The target is a TNase-like domain-containing protein from a marine sediment metagenome, and the sequence used here may be just one domain of it. The binding site spreads over a long helix, part of a second helix, the edge of a beta sheet and the neighbouring loops.

Target sequence: MRYIGIDAPETRPGELEAFGMEAWQANRQLVEGKIVHLERDVSETDKYGRLLRYIYVSDIFVNAELVRQGLARAKAYPPDTKYHDYLEKLEQQARQAGRGMWAK

The starting design is an 80-residue minibinder: SRAELLALLRRNPAASRRLFSAIGEIVLRMRRDGVDTASFETTLAGRRYRVRLTAINGAAPSPEPRLEDFRVRIRNLDDQ

The two are predicted to dock like this:
Amino acid sequence: MRYIGIDAPETRPGELEAFGMEAWQANRQLVEGKIVHLERDVSETDKYGRLLRYIYVSDIFVNAELVRQGLARAKAYPPDTKYHDYLEKLEQQARQAGRGMWAK
Amino acid sequence: SRAELLALLRRNPAASRRLFSAIGEIVLRMRRDGVDTASFETTLAGRRYRVRLTAINGAAPSPEPRLEDFRVRIRNLDDQ
Repeated sequence: MRYIGIDAPETRPGELEAFGMEAWQANRQLVEGKIVHLERDVSETDKYGRLLRYIYVSDIFVNAELVRQGLARAKAYPPDTKYHDYLEKLEQQARQAGRGMWAK
Repeated sequence: SRAELLALLRRNPAASRRLFSAIGEIVLRMRRDGVDTASFETTLAGRRYRVRLTAINGAAPSPEPRLEDFRVRIRNLDDQ
């Protein structure tokens, strides 16, 4: 699945080596026993056949929170642009606050 | 809580992307096969897990936005 409207940075060197039990437990807690809500925009899949969705967990808009925290960029991929202006606003806030990849 | 969930997203966003990518592949398979439940297995830190999705509102594909709710269940296969 691809997150609509965002562009996440590449995995940094060493992140795959750190992807072990602690990271798994954190990701398990994120979704285990919860309802994952998937919202489609225009496109069902990208050109590689990956599902395109806006993702919600426990009423958290995951695509937006990644941008808000400086963990992804807002990026428009027409025609899937329902939330683009909102996501750009969140990126601007993350830049101004120096969050995530915007830290100096 | 909401704060805890946000903290989990910040801790390892690459792992979260991998998990949601796997969920998306399962959803596509559920739609292709017309089933309400599907799972995949993964190995992390030498332990095997099964991630199972169950569609809450039925398996039928829908052309409408805001379509799909899934319950996620995770089981360690090396435990009894």

All structures and binding effects described here are computed predictions, and none has been measured.

In the starting model, the binder's first helix lies against target L30, I60 and E65, while its second runs past target N27, Y3 and M1. Its first two strands approach target W24, and its third pairs with the target strand around V36. Each step makes one replacement in the baseline, the best design so far, and is judged against it.

The first step is R10F, in the binder's first helix, where the arginine rests against target Q69. The replacement is predicted to be beneficial, and F10 enters the baseline. The phenylalanine keeps the contact with Q69 and also reaches target L71. The arginine had no salt bridge to the target to give up, so trading its charge for a ring that can cover a leucine probably adds hydrophobic packing at little cost.

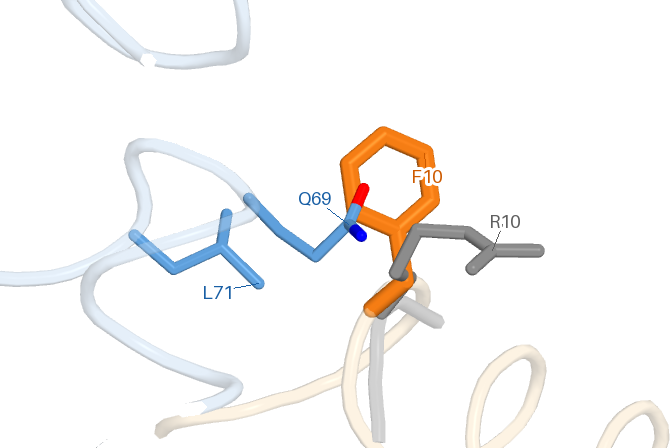
R10F beside target Q69 and L71, with the old side chain in gray, the new one in orange and target residues in blue. These views use one predicted model apiece and draw its polar contacts as dashes; the text follows the consensus of the predictions, so the two can differ.

Next comes F70G, in the third strand. Binder F70 forms a backbone hydrogen bond with target V36 and lays its ring against target L38. The variant ranks far worse and is set aside. It cannot be placed reliably on the target, so there are no new contacts to read. Glycine removes the whole side chain and makes the backbone more flexible, which may unsettle a strand that has to line up with the target's sheet.

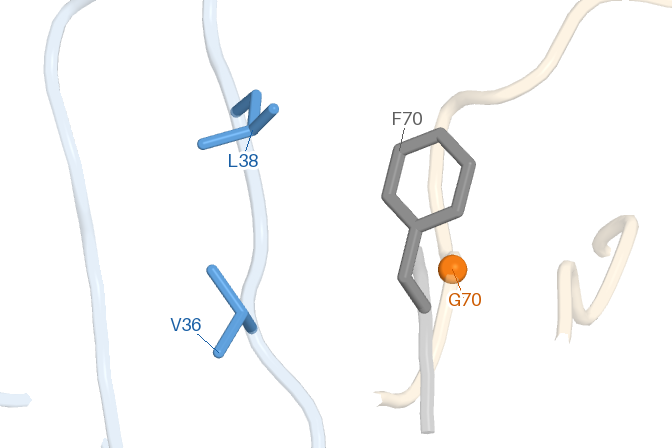
F70G, with the variant laid onto the baseline pose near target V36 and L38.

L6M changes a first-helix leucine that touches target I60 and E65. The predicted effect is neutral, so L6 stays. Methionine meets the same two residues, suggesting that either hydrophobic side chain can cover this patch. Elsewhere, gains and losses may offset each other: binder N12 picks up target F19, for example, while binder E68 loses its salt bridge to target R53.

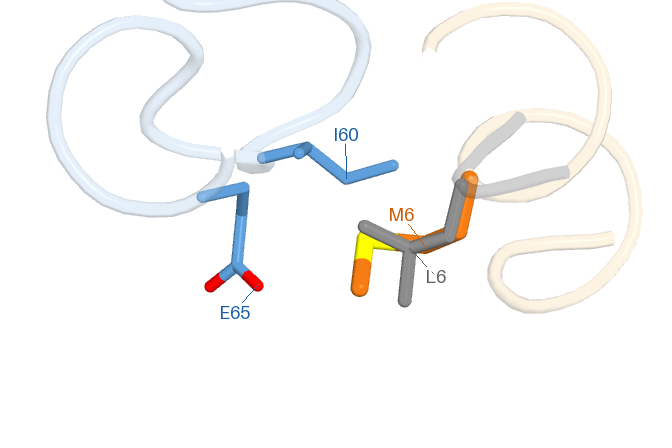
L6M next to target I60 and E65.

In the second helix, E25L replaces a glutamate that has no consistent contact with the target. This design is expected to be a much weaker binder, and the baseline keeps E25. No dependable bound arrangement emerges, and the interface contacts do not explain why. The glutamate might support the binder's own fold, or a leucine here might encourage the helix to pack differently.

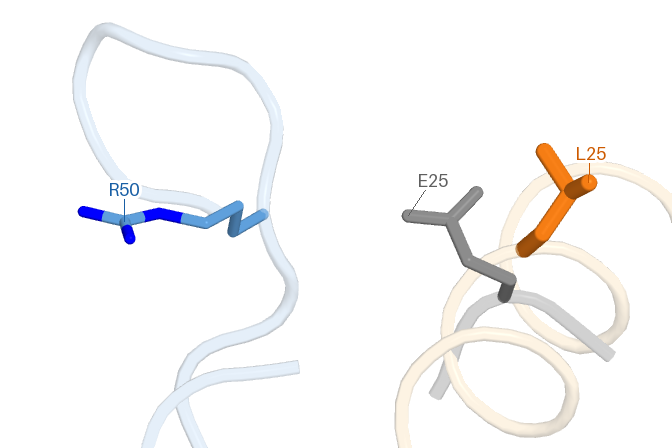
E25L shown with target R50.

I23R, in the same helix, alters an isoleucine that only grazes target M1. It ranks far worse and is dropped. The model leaves the variant's position on the target uncertain. A hydrophobic residue with so little target contact may be serving the binder's own core, where a long, charged arginine would be hard to accommodate.

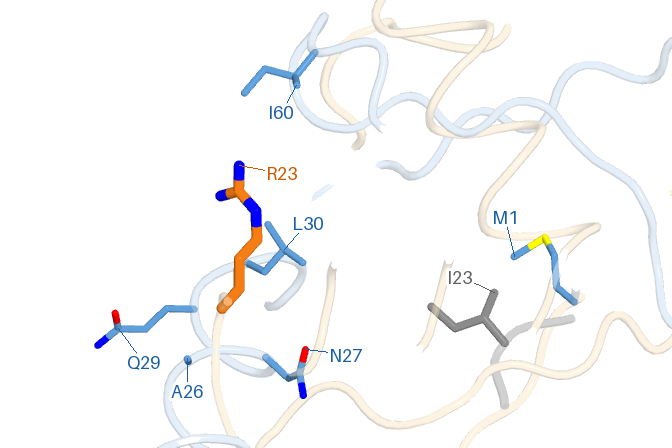
I23R superimposed on the baseline pose, with target M1, N27, L30 and I60 among the residues drawn.

F20Y adds a hydroxyl to a second-helix ring that sits among target M1, Y3, L30, V31, I55, V57 and V62. The variant is predicted to bind worse, so F20 remains. Tyrosine keeps most of these neighbours but loses L30, and the adjacent binder S21 loses a hydrogen bond to the backbone of target M1. The pocket is largely nonpolar, and the likely cost is burying a hydroxyl that must shed water without finding a good partner.

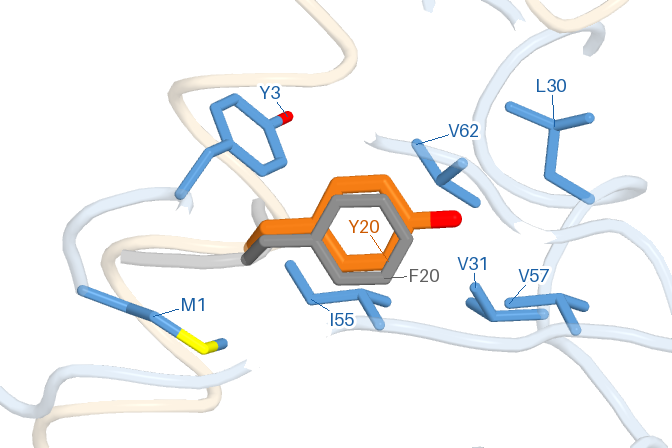
F20Y among target M1, Y3, L30, V31, I55, V57 and V62.

One residue earlier, L19Q replaces a leucine lying against target N27 and V31. The change is predicted to be strongly deleterious and is not kept. The variant has no well-defined placement on the target. Glutamine is close to leucine in size, which points to polarity as the problem: an amide is probably a poor cover for V31, which also borders the pocket around binder F20.

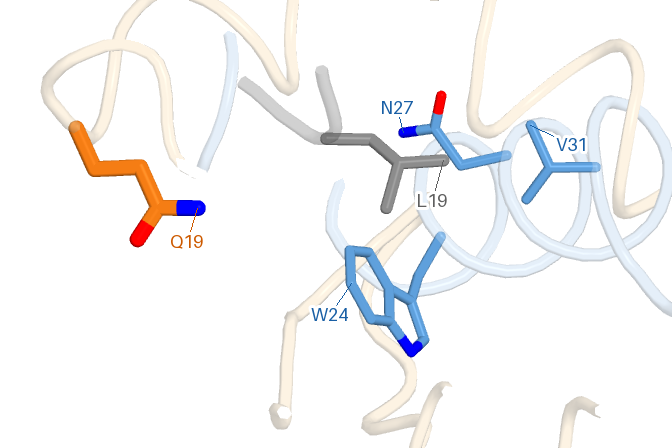
L19Q laid onto the baseline pose beside target W24, N27 and V31.

I74M takes us to the third strand, where the isoleucine contacts target W24 and R28 and its backbone hydrogen-bonds to target E32. The two designs rank about equally, and I74 is retained. Methionine loses W24, but it preserves the R28 packing and the E32 bond and adds a backbone hydrogen bond to R28. A long, flexible hydrophobic side chain seems able to do a comparable job through somewhat different contacts.

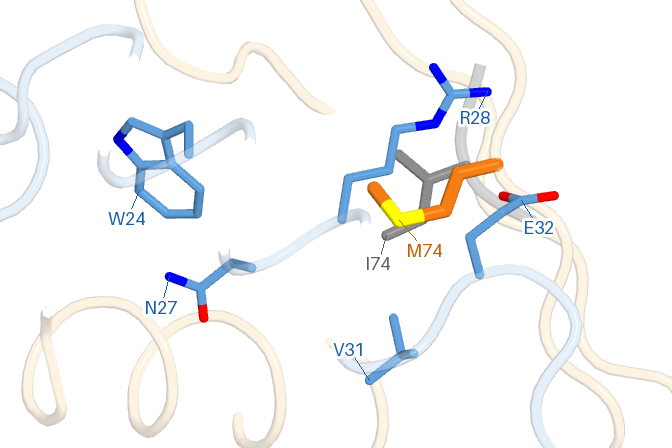
I74M with target W24, N27, R28, V31 and E32.

L5V shortens a first-helix side chain that nestles against target L30, K34 and I60. Predicted binding is far worse, which leaves the baseline as it is. The model cannot settle on a bound arrangement. Valine has less reach than leucine, and it branches at the beta carbon, right beside the backbone, a shape that helices tend to disfavor. Either feature could be responsible.

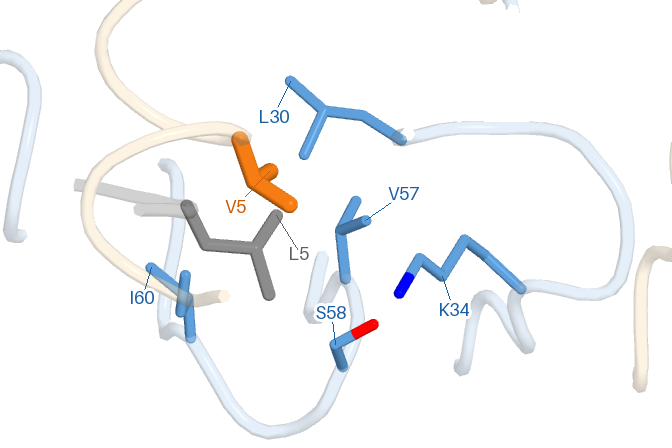
L5V near target L30, K34, V57, S58 and I60.

With I74V, the third-strand isoleucine that touches target W24 and R28 is trimmed by one carbon. The variant ranks far below the baseline and is discarded. Its placement is too uncertain for contacts to be assigned. Since methionine is tolerated here even without touching W24, that particular contact is unlikely to be the whole explanation. More plausibly, the position needs a side chain larger than valine.

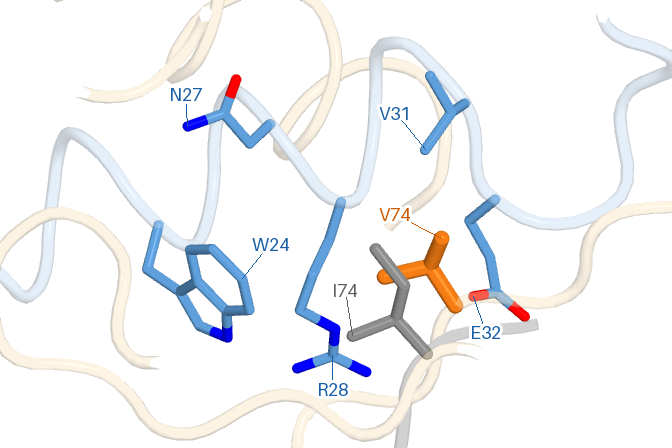
I74V overlaid on the baseline pose, with target W24, N27, R28, V31 and E32.

L5I swaps the leucine facing target L30, K34 and I60 for its isomer. A much weaker binder is expected, so L5 stays. Again no trustworthy complex is obtained. Isoleucine matches leucine in size, so lost bulk cannot account for both results at this position. It shares beta branching with valine, and that shape probably fits poorly in the helix or against this patch.

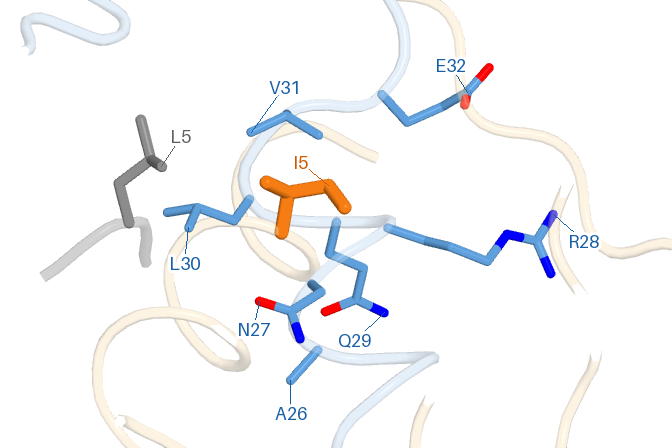
L5I laid onto the baseline pose, with the target stretch from A26 to E32.

F10A removes the first-helix ring that contacts target Q69 and L71. It ranks worse, and the baseline keeps F10. Alanine only brushes those two residues, and binder S16 loses its backbone hydrogen bond to target N27. Taken with the arginine comparison, this suggests that position 10 benefits from a side chain both hydrophobic and large enough to cover L71.

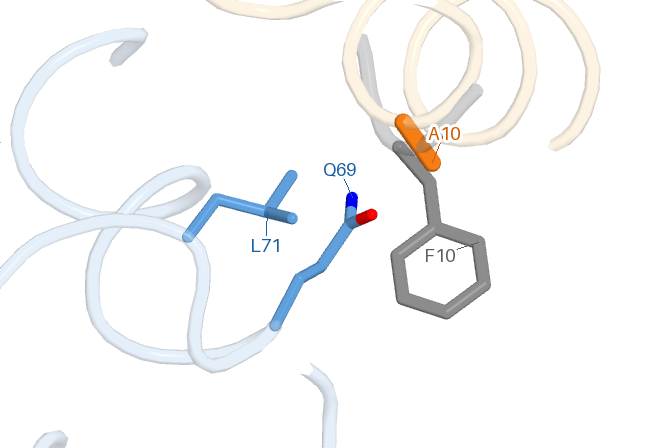
F10A opposite target Q69 and L71.

S16Q lengthens a second-helix serine that hydrogen-bonds to target N27 through both its backbone and its side chain. The replacement is predicted to be highly deleterious and is left behind. Glutamine makes neither bond and has only a glancing contact with N27. The first helix is affected too: binder L5, L8 and L9 lose target K34, Q29 and V62 respectively, although some new contacts appear elsewhere. Serine likely fits a tight space in which a longer polar side chain disturbs the surrounding packing.

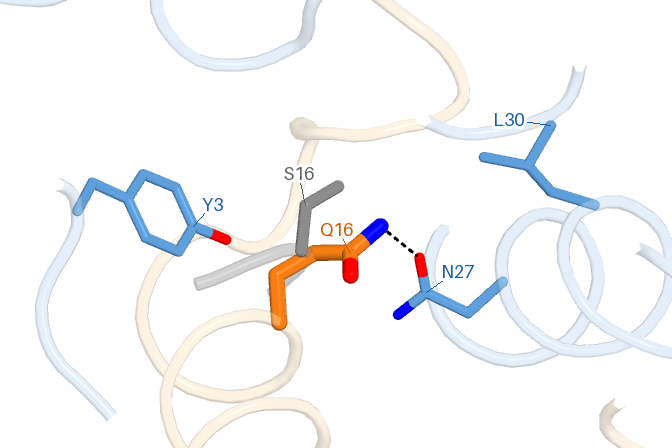
S16Q with target Y3, N27 and L30.

R18E reverses the charge of a second-helix residue that leans on target L16. The variant is predicted to bind better and becomes the baseline, which now carries F10 and E18. Glutamate touches the same leucine and forms no new salt bridge, so its direct contacts do not explain the gain. Longer-range electrostatics might be involved, but the nearby target sequence includes acidic E10, E15 and E17 as well as basic R12, so simple charge matching is not an obvious answer.

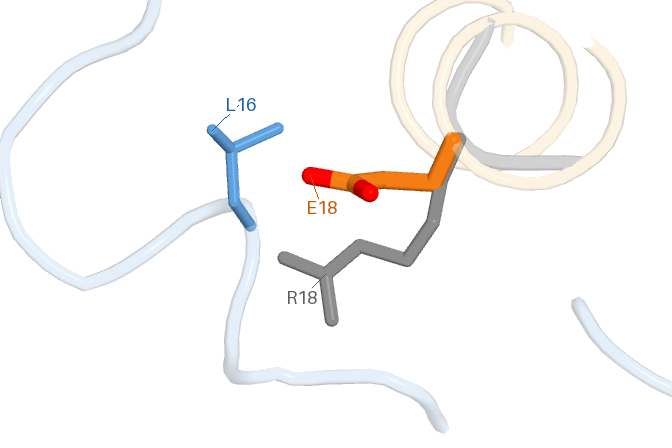
R18E alongside target L16.

F70A puts a methyl group in place of the third-strand ring that rests on target L38, at the residue whose backbone pairs with target V36. It ranks far worse, and F70 is kept. Alanine maintains the backbone bond but no longer reaches L38, while binder D69 and V72 gain contacts along the target strand. Strand pairing alone therefore seems insufficient. As with glycine, the missing side-chain bulk is the likely cause.

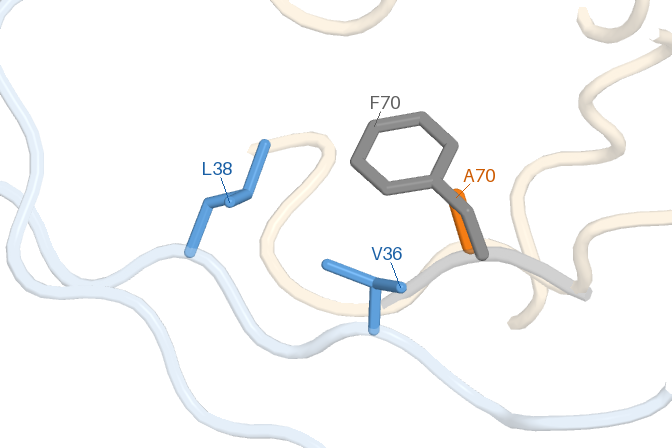
F70A beside target V36 and L38.

In the first strand, L44I changes a leucine whose only target partner is W24. This design is expected to be a stronger binder, and I44 joins F10 and E18 in the baseline. Isoleucine holds on to W24 and also meets target L16, E17 and M21. Elsewhere, binder E18 gains a hydrogen bond to target T11. Beta branching generally suits strands, and here it may steady the backbone while presenting the side chain to more of the target helix. The same swap ranks far worse at helical position 5, a reminder that its effect depends on the setting.

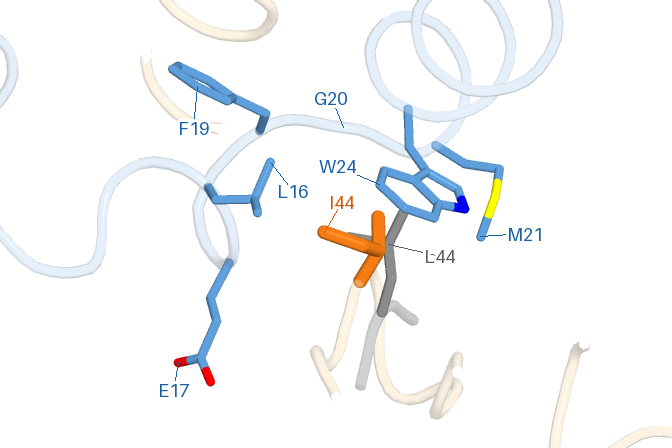
L44I among target L16, E17, F19, G20, M21 and W24.

L67T falls in the loop before the third strand, where the leucine makes no lasting contact with the target. It is predicted to be neutral and is not carried forward. Threonine touches target H37 and E39, binder R66 gains a backbone hydrogen bond with target R40, and binder E68 forms a salt bridge with target R53. Meanwhile, contacts with target A26, R28 and R50 are lost elsewhere. A closer fit in this loop may simply be traded against a looser one in other places.

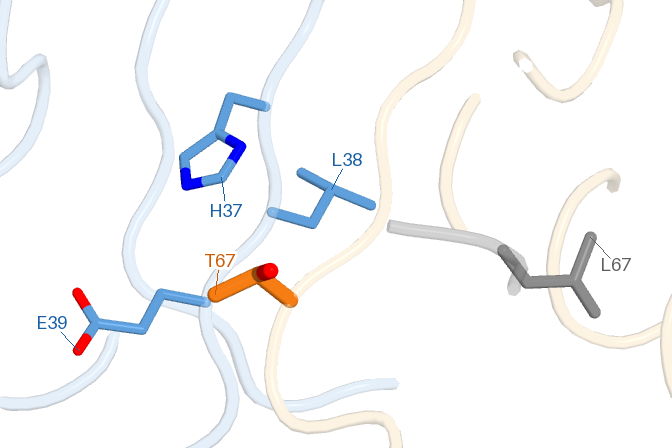
L67T near target H37, L38 and E39, with the baseline binder laid onto the variant's pose.

I23V shortens the second-helix isoleucine that sits just within reach of target M1. The variant ranks worse, so I23 remains. Valine actually makes firmer contact with M1, and binder R17 gains a hydrogen bond to target T11, so the interface contacts do not account for the decline. Both this result and the arginine one would fit a role for I23 in the binder's internal packing.

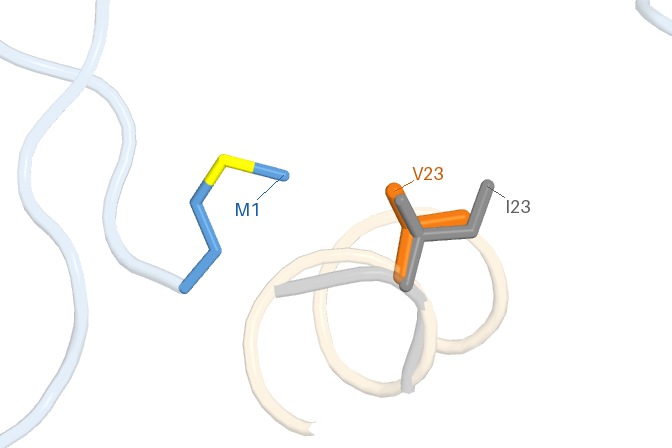
I23V next to target M1.

F70M offers a flexible chain in place of the ring that contacts target L38, beside the backbone pairing with target V36. Predicted binding is about unchanged, and the baseline keeps F70. Methionine retains the V36 bond without steady packing against L38, and farther away binder F40 and T42 gain contacts with target L16 and E17. Alanine also lacks the L38 contact yet fares far worse, so that contact alone cannot be decisive. A large hydrophobic side chain seems to be what matters, perhaps because it supports the strand against the rest of the binder.

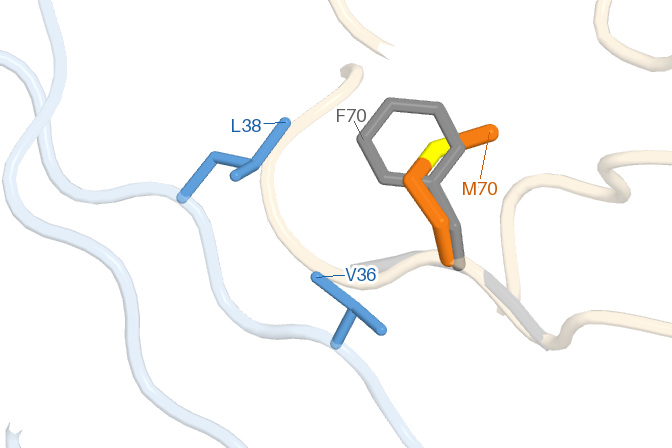
F70M with target V36 and L38.

The best design overall combines R10F, R18E and L44I. It ranks far better than the starting design, and its interface is predicted with confidence.

Final sequence: SRAELLALLFRNPAASRELFSAIGEIVLRMRRDGVDTASFETTIAGRRYRVRLTAINGAAPSPEPRLEDFRVRIRNLDDQ

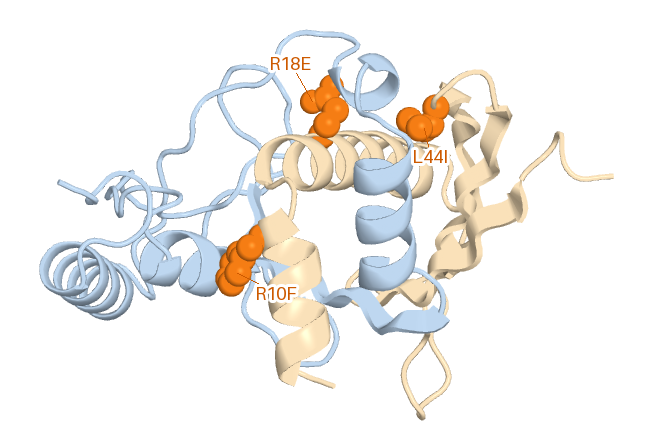
The whole final complex, with the target in pale blue, the binder in pale orange and the side chains changed by R10F, R18E and L44I as orange spheres.

For this target, the predictions favor a binder that covers the hydrophobic surface around target L30 and V31 while pairing a strand with the target's sheet from G33 to L38. In the binder's helices, that means phenylalanine at 20 for the nonpolar pocket, leucine at 19 against target V31, leucine at 5 against target I60, and a small serine at 16 near target N27. A large hydrophobic ring at binder position 10 extends the packing to target L71. In the binder's strands, isoleucine is preferred to leucine at 44, facing target L16, M21 and W24. Positions 70 and 74 call for hydrophobic bulk, supplied by phenylalanine and isoleucine respectively, with methionine about as good at either. The predictions also favor binder E18, I23 and E25, although their target contacts do not explain why.

The changes to avoid in the binder, by the same predictions, are added polarity at 19 or 20, beta branching at 5, a long side chain at 16, smaller side chains at 10, 23, 70 or 74, arginine at 23 and leucine at 25.